Antibody Fv design against LYR motif-containing protein 2 from Pyroglyphidae

Target sequence: MSRRRLQDNTLSLFHFIRRQRTLSLYRQFFRLIQKIDNKQQRMEIRNWIREEFYNMKHITDKELIDMNLTRGNNALKELENFLRQSHAFKD

Starting Fv, with heavy and light chains each numbered sequentially: VH: QVQLKESGPGLVAPSQSLSITCTVSGLSMTDRIINWVRQPPGKGLEWLGMIILENMTIYNSTLKSRLSISKDNSKSQIFLKMNSLQTIDDARYYCVRLRLLTNQFDYWGQGTLVTVSA VL: QAVVTQESALTTSPGETVTLTCRSSTGAVTDGHAANWVQEKPDHLFTGLIGATSSRLPGVPARFSGSLIGDKAALTITGAQTEDEAIYFCALEHSFKSVFGGGTKLTVL

In silico complex, binder last:
Amino acid sequence: MSRRRLQDNTLSLFHFIRRQRTLSLYRQFFRLIQKIDNKQQRMEIRNWIREEFYNMKHITDKELIDMNLTRGNNALKELENFLRQSHAFKD
Amino acid sequence: QVQLKESGPGLVAPSQSLSITCTVSGLSMTDRIINWVRQPPGKGLEWLGMIILENMTIYNSTLKSRLSISKDNSKSQIFLKMNSLQTIDDARYYCVRLRLLTNQFDYWGQGTLVTVSA
Amino acid sequence: QAVVTQESALTTSPGETVTLTCRSSTGAVTDGHAANWVQEKPDHLFTGLIGATSSRLPGVPARFSGSLIGDKAALTITGAQTEDEAIYFCALEHSFKSVFGGGTKLTVL
């Protein structure tokens, strides 16, 4: 097995694992969005988050993917805090 | 293809209110986060605030009492209002799109110059 | 409120590597600050370069890279070009609120 083929397989596994982490984060955003009482606000935030993740899927650099996941986790927490303070959640 | 264009009054009297409109073309407003940023003459940039949804805005803490950001999705417009202007508010005002997951300011308007004079 | 500090001016030559830094008054810069880099050219032409510490915008030349070096965010230009002469602003983010630095004037001679 050549050194190049081993490096290619490692890169593919890295991207597969990061895609799973990205999908997990995407689901967490959607679970948060479902808590929002106003239907129009839910739709707007859902469309916003979908576009942000769609744009991110074009990024293949592994360092950038990790940075975007770290930023995304922080943004999820801050968005939840903001929505709670704005009384956006169902009861 | 994406364009942001600011339109403002140019000249404002002291103690009066400023209103600036950002018109967005080439994108749906329901999918975009717009920020306001200003640059005083010969100085650096100052972030003013951002709007996520009609009633979900975040402001620069030191300016919050004077700022209001709103939007009209049907007109593809975002509005900045600032009260009680003084000469320290002289600046070129920009609307800028922010990407959430990459934290990139990727589209900038050309800015509109606002001068506060008696 | 945090103060974000940048070098006021730096000089480099074509082909050289130059690093601009971005420091926070509140402590070390981390990935949580989501450092942003923006280029200003005449007349008031702003172009985004980097967000989230290291995420390069589409169309930005590969010679621009972002990182954390020690307690600071850094923009590195590997093989500077004459057209890279500009003012570079960083911004650090906390709880969706951004704070810009004063800008670094980069001269390429």

All structures and binding changes here are a computational model's predictions, not measurements.

Step 1. Heavy Asp31 to Tyr, in CDR-H1, comes out ahead of the starting design in the prediction. The aspartate makes no stable contact. The tyrosine lies against target Glu44, Ile45 and Trp48, with a hydrogen bond to Glu44 and a backbone hydrogen bond to Trp48. Nearby, heavy Arg32 gains a salt bridge to target Glu51, while heavy Leu53 loses target Gln41 and Glu44. A neutral ring probably suits this acidic, partly aromatic surface better than a short carboxylate. This becomes the running best.

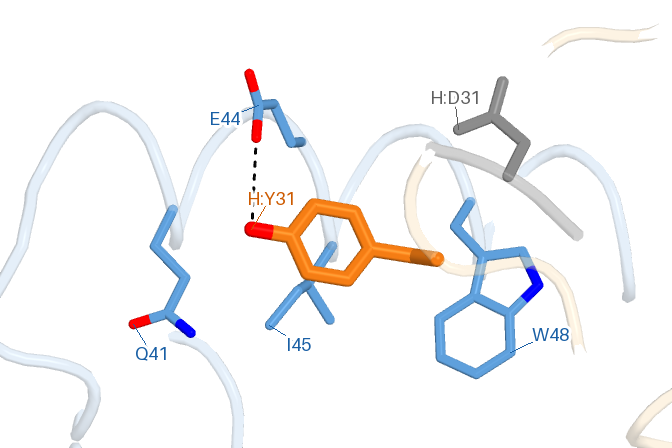
Heavy Asp31 to Tyr near target Gln41, Glu44, Ile45 and Trp48, with the old binder laid onto the new pose, the old side chain gray, the new one orange and target residues blue. Here and below, any dashes link polar atoms that lie close in one sampled model; some don't hold up in repeat predictions, and the text doesn't count them.

Step 2. Heavy Thr30 to Ser, heavy Leu53 to Ile and heavy Arg99 to Asn together land far behind the running best. The model cannot place the variant reliably. Beforehand, Thr30 touches target Glu44, Leu53 rests against target Ile45 and Phe82, and Arg99 forms a salt bridge with target Glu52 while lying along Asn55. The changes remove a methyl group, move a branch and drop a charge, and their effects cannot be separated. None is kept.

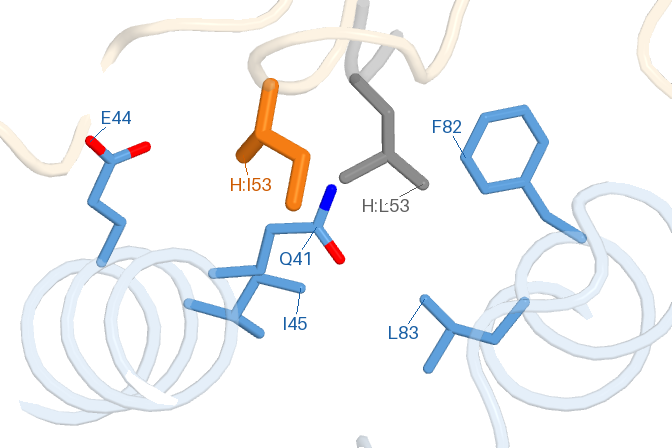
Heavy Leu53 to Ile, with target Gln41, Glu44, Ile45, Phe82 and Leu83.

Step 3. With heavy Leu100 to Ile and light Asp31 to Ser, the prediction puts the design behind. In CDR-H3, isoleucine retains the leucine's contacts with target Trp48 and Glu52 and its backbone hydrogen bonds to Glu52 and Arg71, but misses Ala75. In CDR-L1, serine only grazes target Met67 and Thr70, which the aspartate leans on. Heavy Tyr31 also loses its hydrogen bonds, although heavy Lys71 gains a salt bridge to target Glu44. Shorter reach at either substituted position could explain the loss, and both changes are dropped.

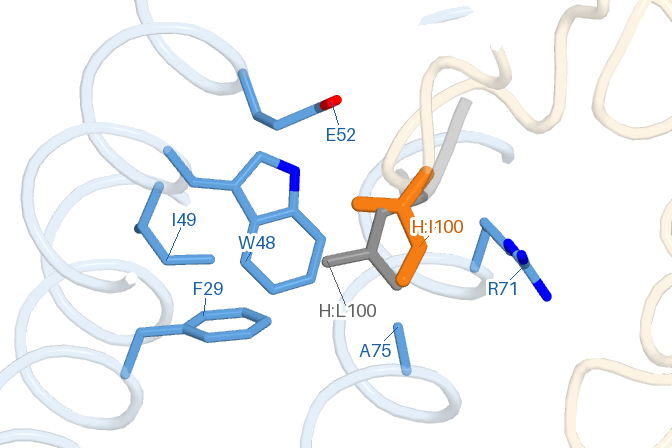
Heavy Leu100 to Ile, with target Phe29, Trp48, Ile49, Glu52, Arg71 and Ala75.

Step 4. Heavy Ile52 to Val, in CDR-H2, falls far behind in the prediction, with no dependable bound structure. The isoleucine sits against target Trp48, and valine is one carbon smaller. That one contact does not explain so large an effect from so mild a change. The running best stays as it is.

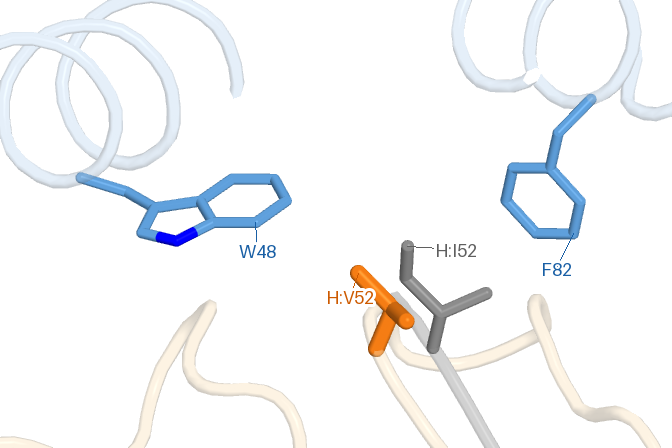
Heavy Ile52 to Val, with target Trp48 and Phe82.

Step 5. Heavy Ile52 to Thr with heavy Leu101 to Tyr comes out far behind, and the predicted binding mode is uncertain. Threonine brings a hydroxyl to the position facing target Trp48. Tyrosine puts a larger, more polar group where the CDR-H3 leucine nestles among target Phe29, Glu52, Phe53 and Met56. Either might disturb a largely nonpolar contact, and neither is carried forward.

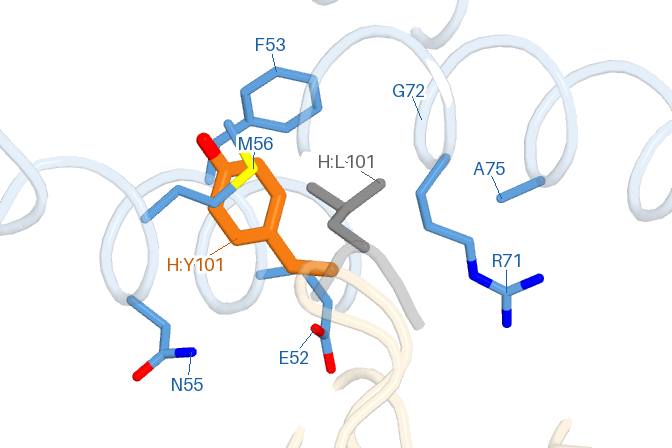
Heavy Leu101 to Tyr, laid onto the earlier design's pose, with target Glu52, Phe53, Asn55, Met56, Arg71, Gly72 and Ala75.

Step 6. Heavy Arg32 to Gln, heavy Gln104 to Tyr and light Ser95 to Asn move the design ahead in the prediction. In CDR-L3, the serine's hydrogen bond to target Glu78 gives way to a backbone hydrogen bond, and the asparagine also bonds to target Asn81. Gln32 gives up the salt bridge to target Glu51, and Tyr104 makes no lasting contact where glutamine brushes target Asn55. Heavy Tyr31 shifts, losing Ile45 and its earlier hydrogen bonds but meeting target Asn47 and Glu51, with a hydrogen bond to Asn47. The longer polar reach of Asn95 may help, but no substitution is isolated. All three join the running best.

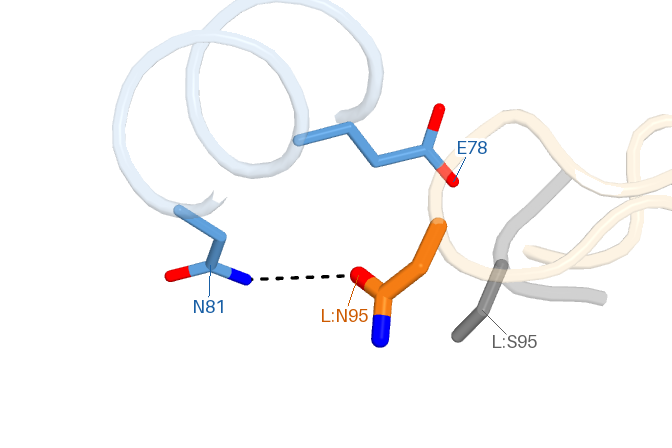
Light Ser95 to Asn, with target Glu78 and Asn81.

Step 7. The pairing of heavy Ile52 to Val and light Arg56 to Trp comes out ahead in the prediction. Valine still meets target Trp48. In CDR-L2, tryptophan replaces an arginine with no settled contact and lays its broad ring against target Asp61 and Leu64. Light Ser54 gains target Met67 and heavy Met56 gains target Leu79, while heavy Leu101 loses target Glu52 and light Phe96 loses target Phe82. Given step 4, the tolerance of Val52 seems to depend on the surrounding sequence, which now includes Trp56 and the step 6 changes. Both substitutions are carried forward.

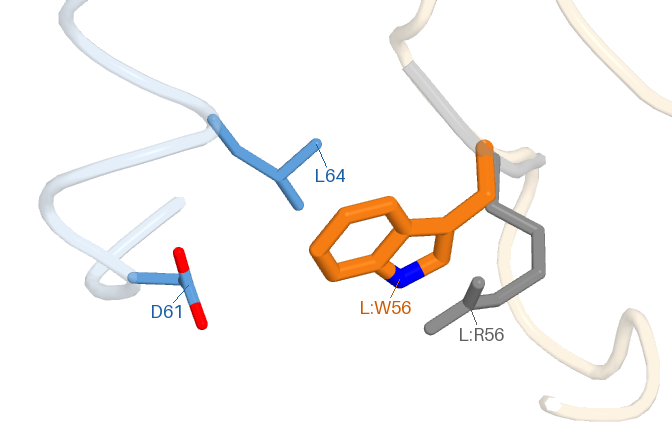
Light Arg56 to Trp, with target Asp61 and Leu64.

Step 8. Heavy Arg99 to Ile, light Ala34 to Phe and light Ser55 to Asp leave the design far behind, without a trustworthy predicted complex. Isoleucine cannot make the salt bridge to target Glu52. Phenylalanine adds bulk where the CDR-L1 alanine meets target Arg71, and aspartate puts a charge where the CDR-L2 serine hydrogen-bonds to target Asn68. This step alone cannot say which matters most, and the set is discarded.

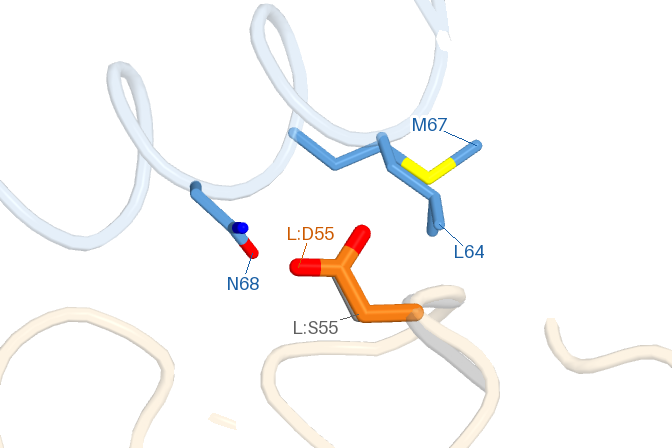
Light Ser55 to Asp, laid onto the earlier design's pose, with target Leu64, Met67 and Asn68.

Step 9. On its own, light Ala34 to Phe comes out behind in the prediction. The ring keeps the contact with target Arg71 and adds one with Asn74, so touching more of the target does not help here. Arg71 is already surrounded by binder residues, including its salt-bridge partner light Glu93, and a large ring may crowd it. Alanine stays.

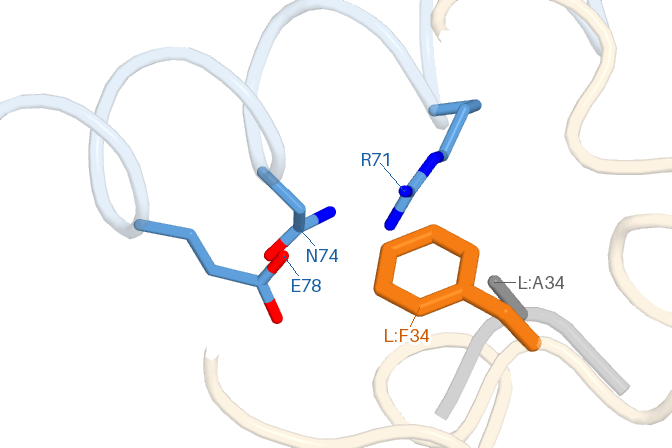
Light Ala34 to Phe, with target Arg71, Asn74 and Glu78.

Step 10. Heavy Thr57 to Lys, light Trp56 to Arg and light His94 to Gln come out level with the running best in the prediction. Lys57 just reaches target Phe82, and Gln94 skims target Glu78 as the histidine does. The restored arginine loses target Asp61 and only brushes Leu64. Elsewhere, heavy Asn103 gains a hydrogen bond to target Arg71 and heavy Asn55 meets target Gln41. Either such gains offset the missing ring or Trp56 matters less than its contacts suggest. The running best is unchanged.

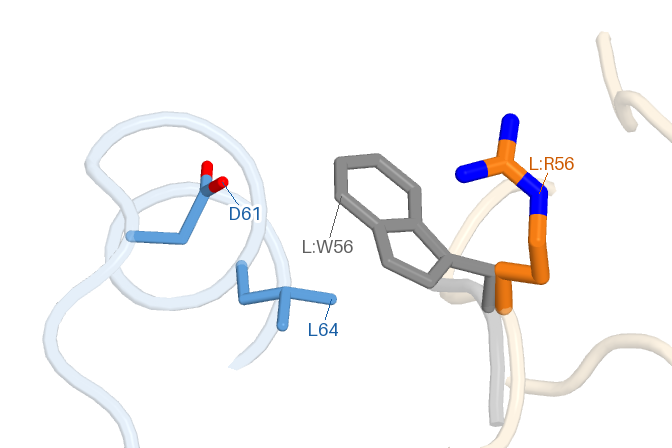
Light Trp56 to Arg, with target Asp61 and Leu64.

Step 11. Light His94 to Gln alone makes no real difference to the prediction. Both side chains have only a marginal contact with target Glu78, so this CDR-L3 position appears to accept either polar residue. Histidine is retained.

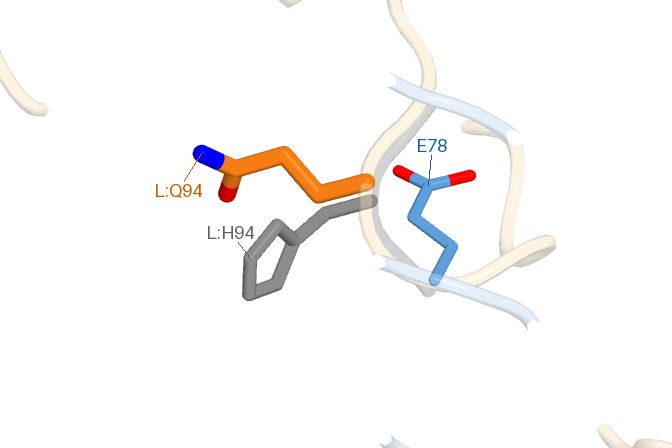
Light His94 to Gln, with target Glu78.

Step 12. Light Ala34 to Phe combined with light Lys97 to Arg drops far behind in the prediction. The ring now touches target Arg71, Asn74 and Glu78, while neither lysine nor arginine at 97 engages the target. The direction agrees with step 9 and with possible crowding around Arg71, but the contacts do not account for the larger loss. Neither change is kept.

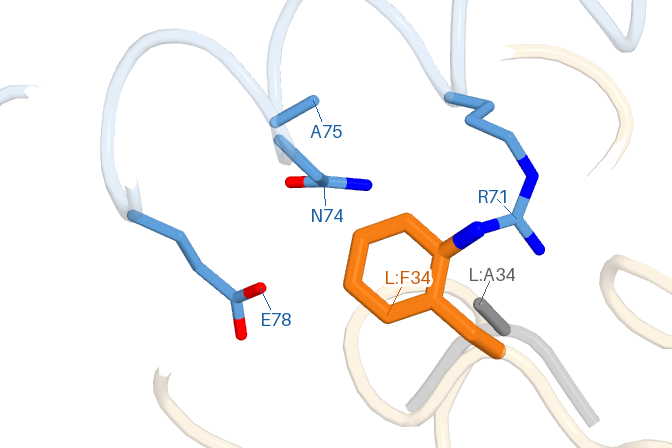
Light Ala34 to Phe, with target Arg71, Asn74, Ala75 and Glu78.

Step 13. For light Asp31 to Glu plus light His94 to Gln, the predicted result is a tie with the running best. Glutamate rests on target Thr70 just as aspartate does, and Gln94 stays at the fringe of target Glu78. Light Trp56 picks up target Arg3 without evident benefit. Either acidic side chain seems to serve at light 31, and the design stays as it is.

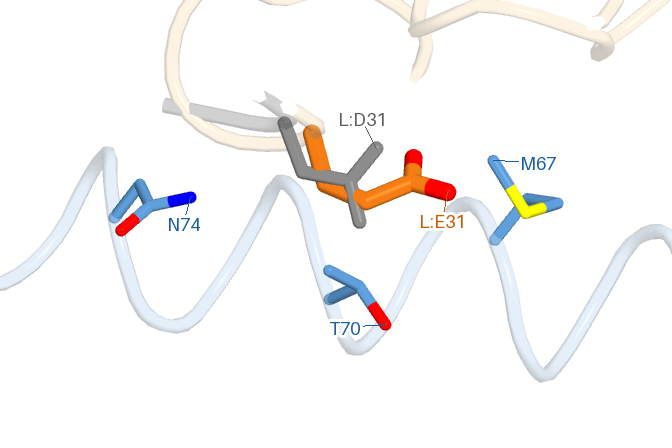
Light Asp31 to Glu, with target Met67, Thr70 and Asn74.

Step 14. Heavy Tyr31 to Ser, heavy Leu101 to Arg and heavy Asn103 to Tyr finish far behind in the prediction, which settles on no convincing arrangement. Serine removes the ring covering target Glu44, Asn47, Trp48 and Glu51. Arginine brings a charge to the nonpolar contact with target Phe53 and Met56, and tyrosine adds bulk beside target Arg71. Any of these could be costly, and all are set aside.

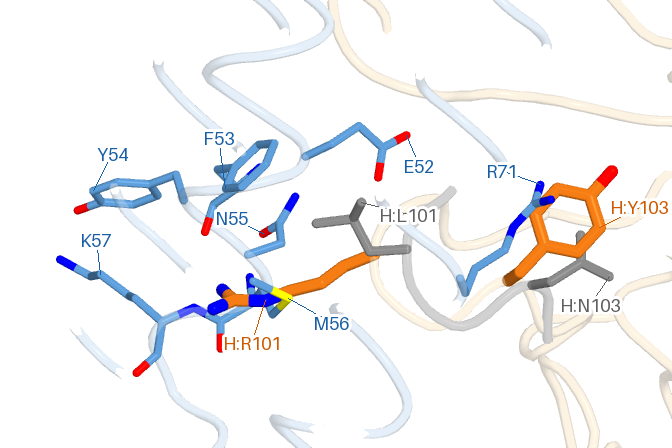
Heavy Leu101 to Arg and heavy Asn103 to Tyr, laid onto the earlier design's pose, with target Glu52, Phe53, Tyr54, Asn55, Met56, Lys57 and Arg71.

Step 15. Light Lys97 to Arg by itself comes out neither ahead nor behind in the prediction. The charge is preserved, and neither residue has a persistent target contact. This points to Phe34 as the main liability in step 12, though it leaves the size of that loss unexplained. Lysine stays.

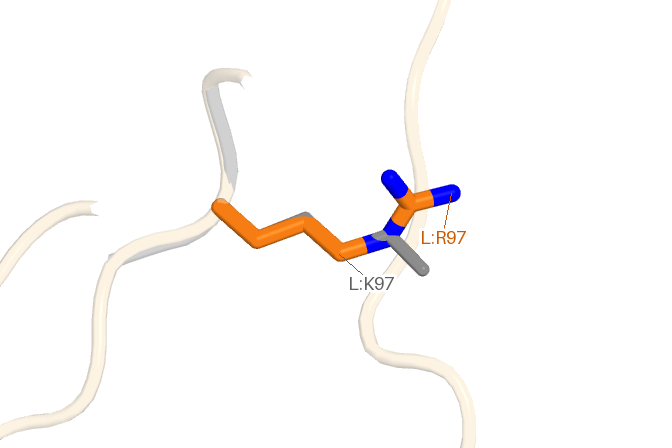
Light Lys97 to Arg, with no target residue close enough to be drawn.

Step 16. Heavy Arg99 to Ile leaves the prediction about even. The salt bridge to target Glu52 disappears, but isoleucine keeps the contact with Asn55. Heavy Gln32 gains hydrogen bonds to target Glu51 and Asn55, and light Phe96 meets target Trp48, while CDR-L2 loses target Asp61, Met67 and Asn68. The salt bridge thus seems dispensable in this design, and losing it cannot alone explain step 8. The running best keeps arginine.

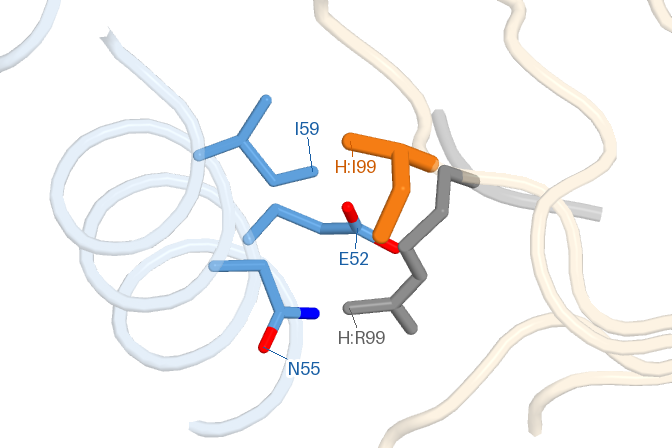
Heavy Arg99 to Ile, with target Glu52, Asn55 and Ile59.

Step 17. Heavy Val52 to Asp comes out far behind, with the Fv's predicted placement left in doubt. Valine offers target Trp48 a nonpolar surface, whereas a carboxylate there would probably shed water with no positive partner to compensate. Step 4 shows that even a mild change here can unsettle the model, so charge may be only part of the reason. Valine remains.

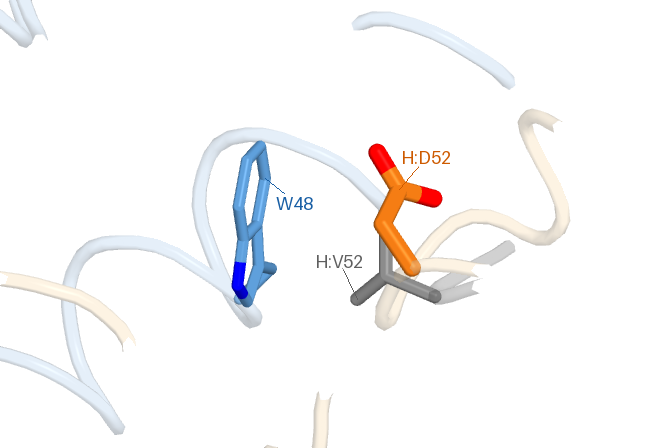
Heavy Val52 to Asp, laid onto the earlier design's pose, with target Trp48.

Step 18. Heavy Tyr31 to His trails the running best in the prediction. Histidine still lies against target Asn47, Trp48 and Glu51, but loses Glu44 and hydrogen-bonds to Glu51 instead of Asn47. The smaller ring probably covers this stretch of helix less well, so tyrosine is kept.

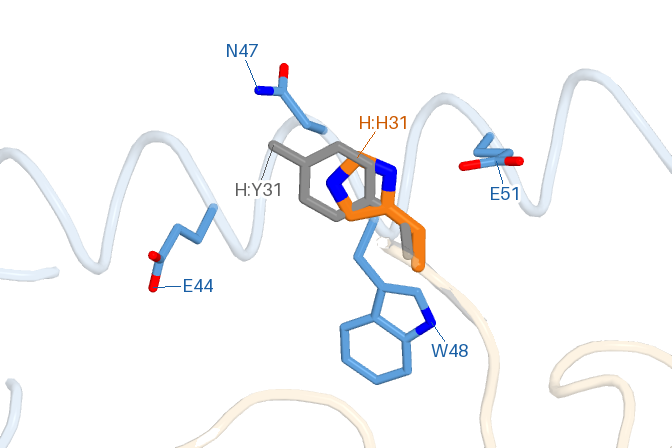
Heavy Tyr31 to His, with target Glu44, Asn47, Trp48 and Glu51.

The best design overall is the one from step 7, which comes out far ahead of the start in the prediction and has a confidently modelled interface. It carries heavy Asp31 to Tyr, Arg32 to Gln, Ile52 to Val and Gln104 to Tyr, along with light Arg56 to Trp and Ser95 to Asn.

Final Fv: VH: QVQLKESGPGLVAPSQSLSITCTVSGLSMTYQIINWVRQPPGKGLEWLGMIVLENMTIYNSTLKSRLSISKDNSKSQIFLKMNSLQTIDDARYYCVRLRLLTNYFDYWGQGTLVTVSA VL: QAVVTQESALTTSPGETVTLTCRSSTGAVTDGHAANWVQEKPDHLFTGLIGATSSWLPGVPARFSGSLIGDKAALTITGAQTEDEAIYFCALEHNFKSVFGGGTKLTVL

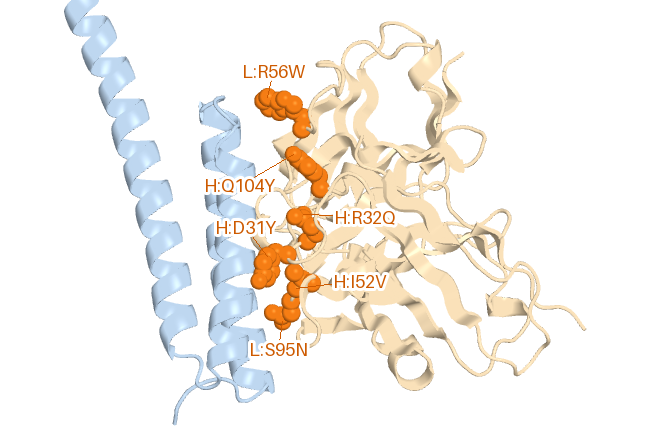
The whole final complex, with the target pale blue, the binder pale orange and the side chains that differ from the start as orange spheres.

The predictions favor a binder that covers this mostly helical site around target Trp48 and Arg71. The clearest preference is tyrosine at heavy 31, spanning target Glu44 to Glu51, where it outperforms aspartate and histidine. Nonpolar side chains at heavy 33, 52, 56 and 100 also surround Trp48, while heavy Leu101 meets target Phe53 and Met56, and heavy Met56 and Ile58 cover target Phe82. At Arg71, the favored arrangement is a small residue at light 34, alongside the salt bridge from light Glu93 and the backbone hydrogen bond from heavy Leu100.

At the edges, light Asn95 by target Glu78 and Asn81 and light Trp56 by target Asp61 and Leu64 belong to improved designs, though neither is tested alone. Heavy 99 and light 31, 94 and 97 tolerate some substitutions without gaining from them. The predictions argue against a bulky ring at light 34 and an acid at heavy 52, where even valine depends on context. Less certainly, since these changes come only in combinations, they discourage replacing the leucines at heavy 100 and 101.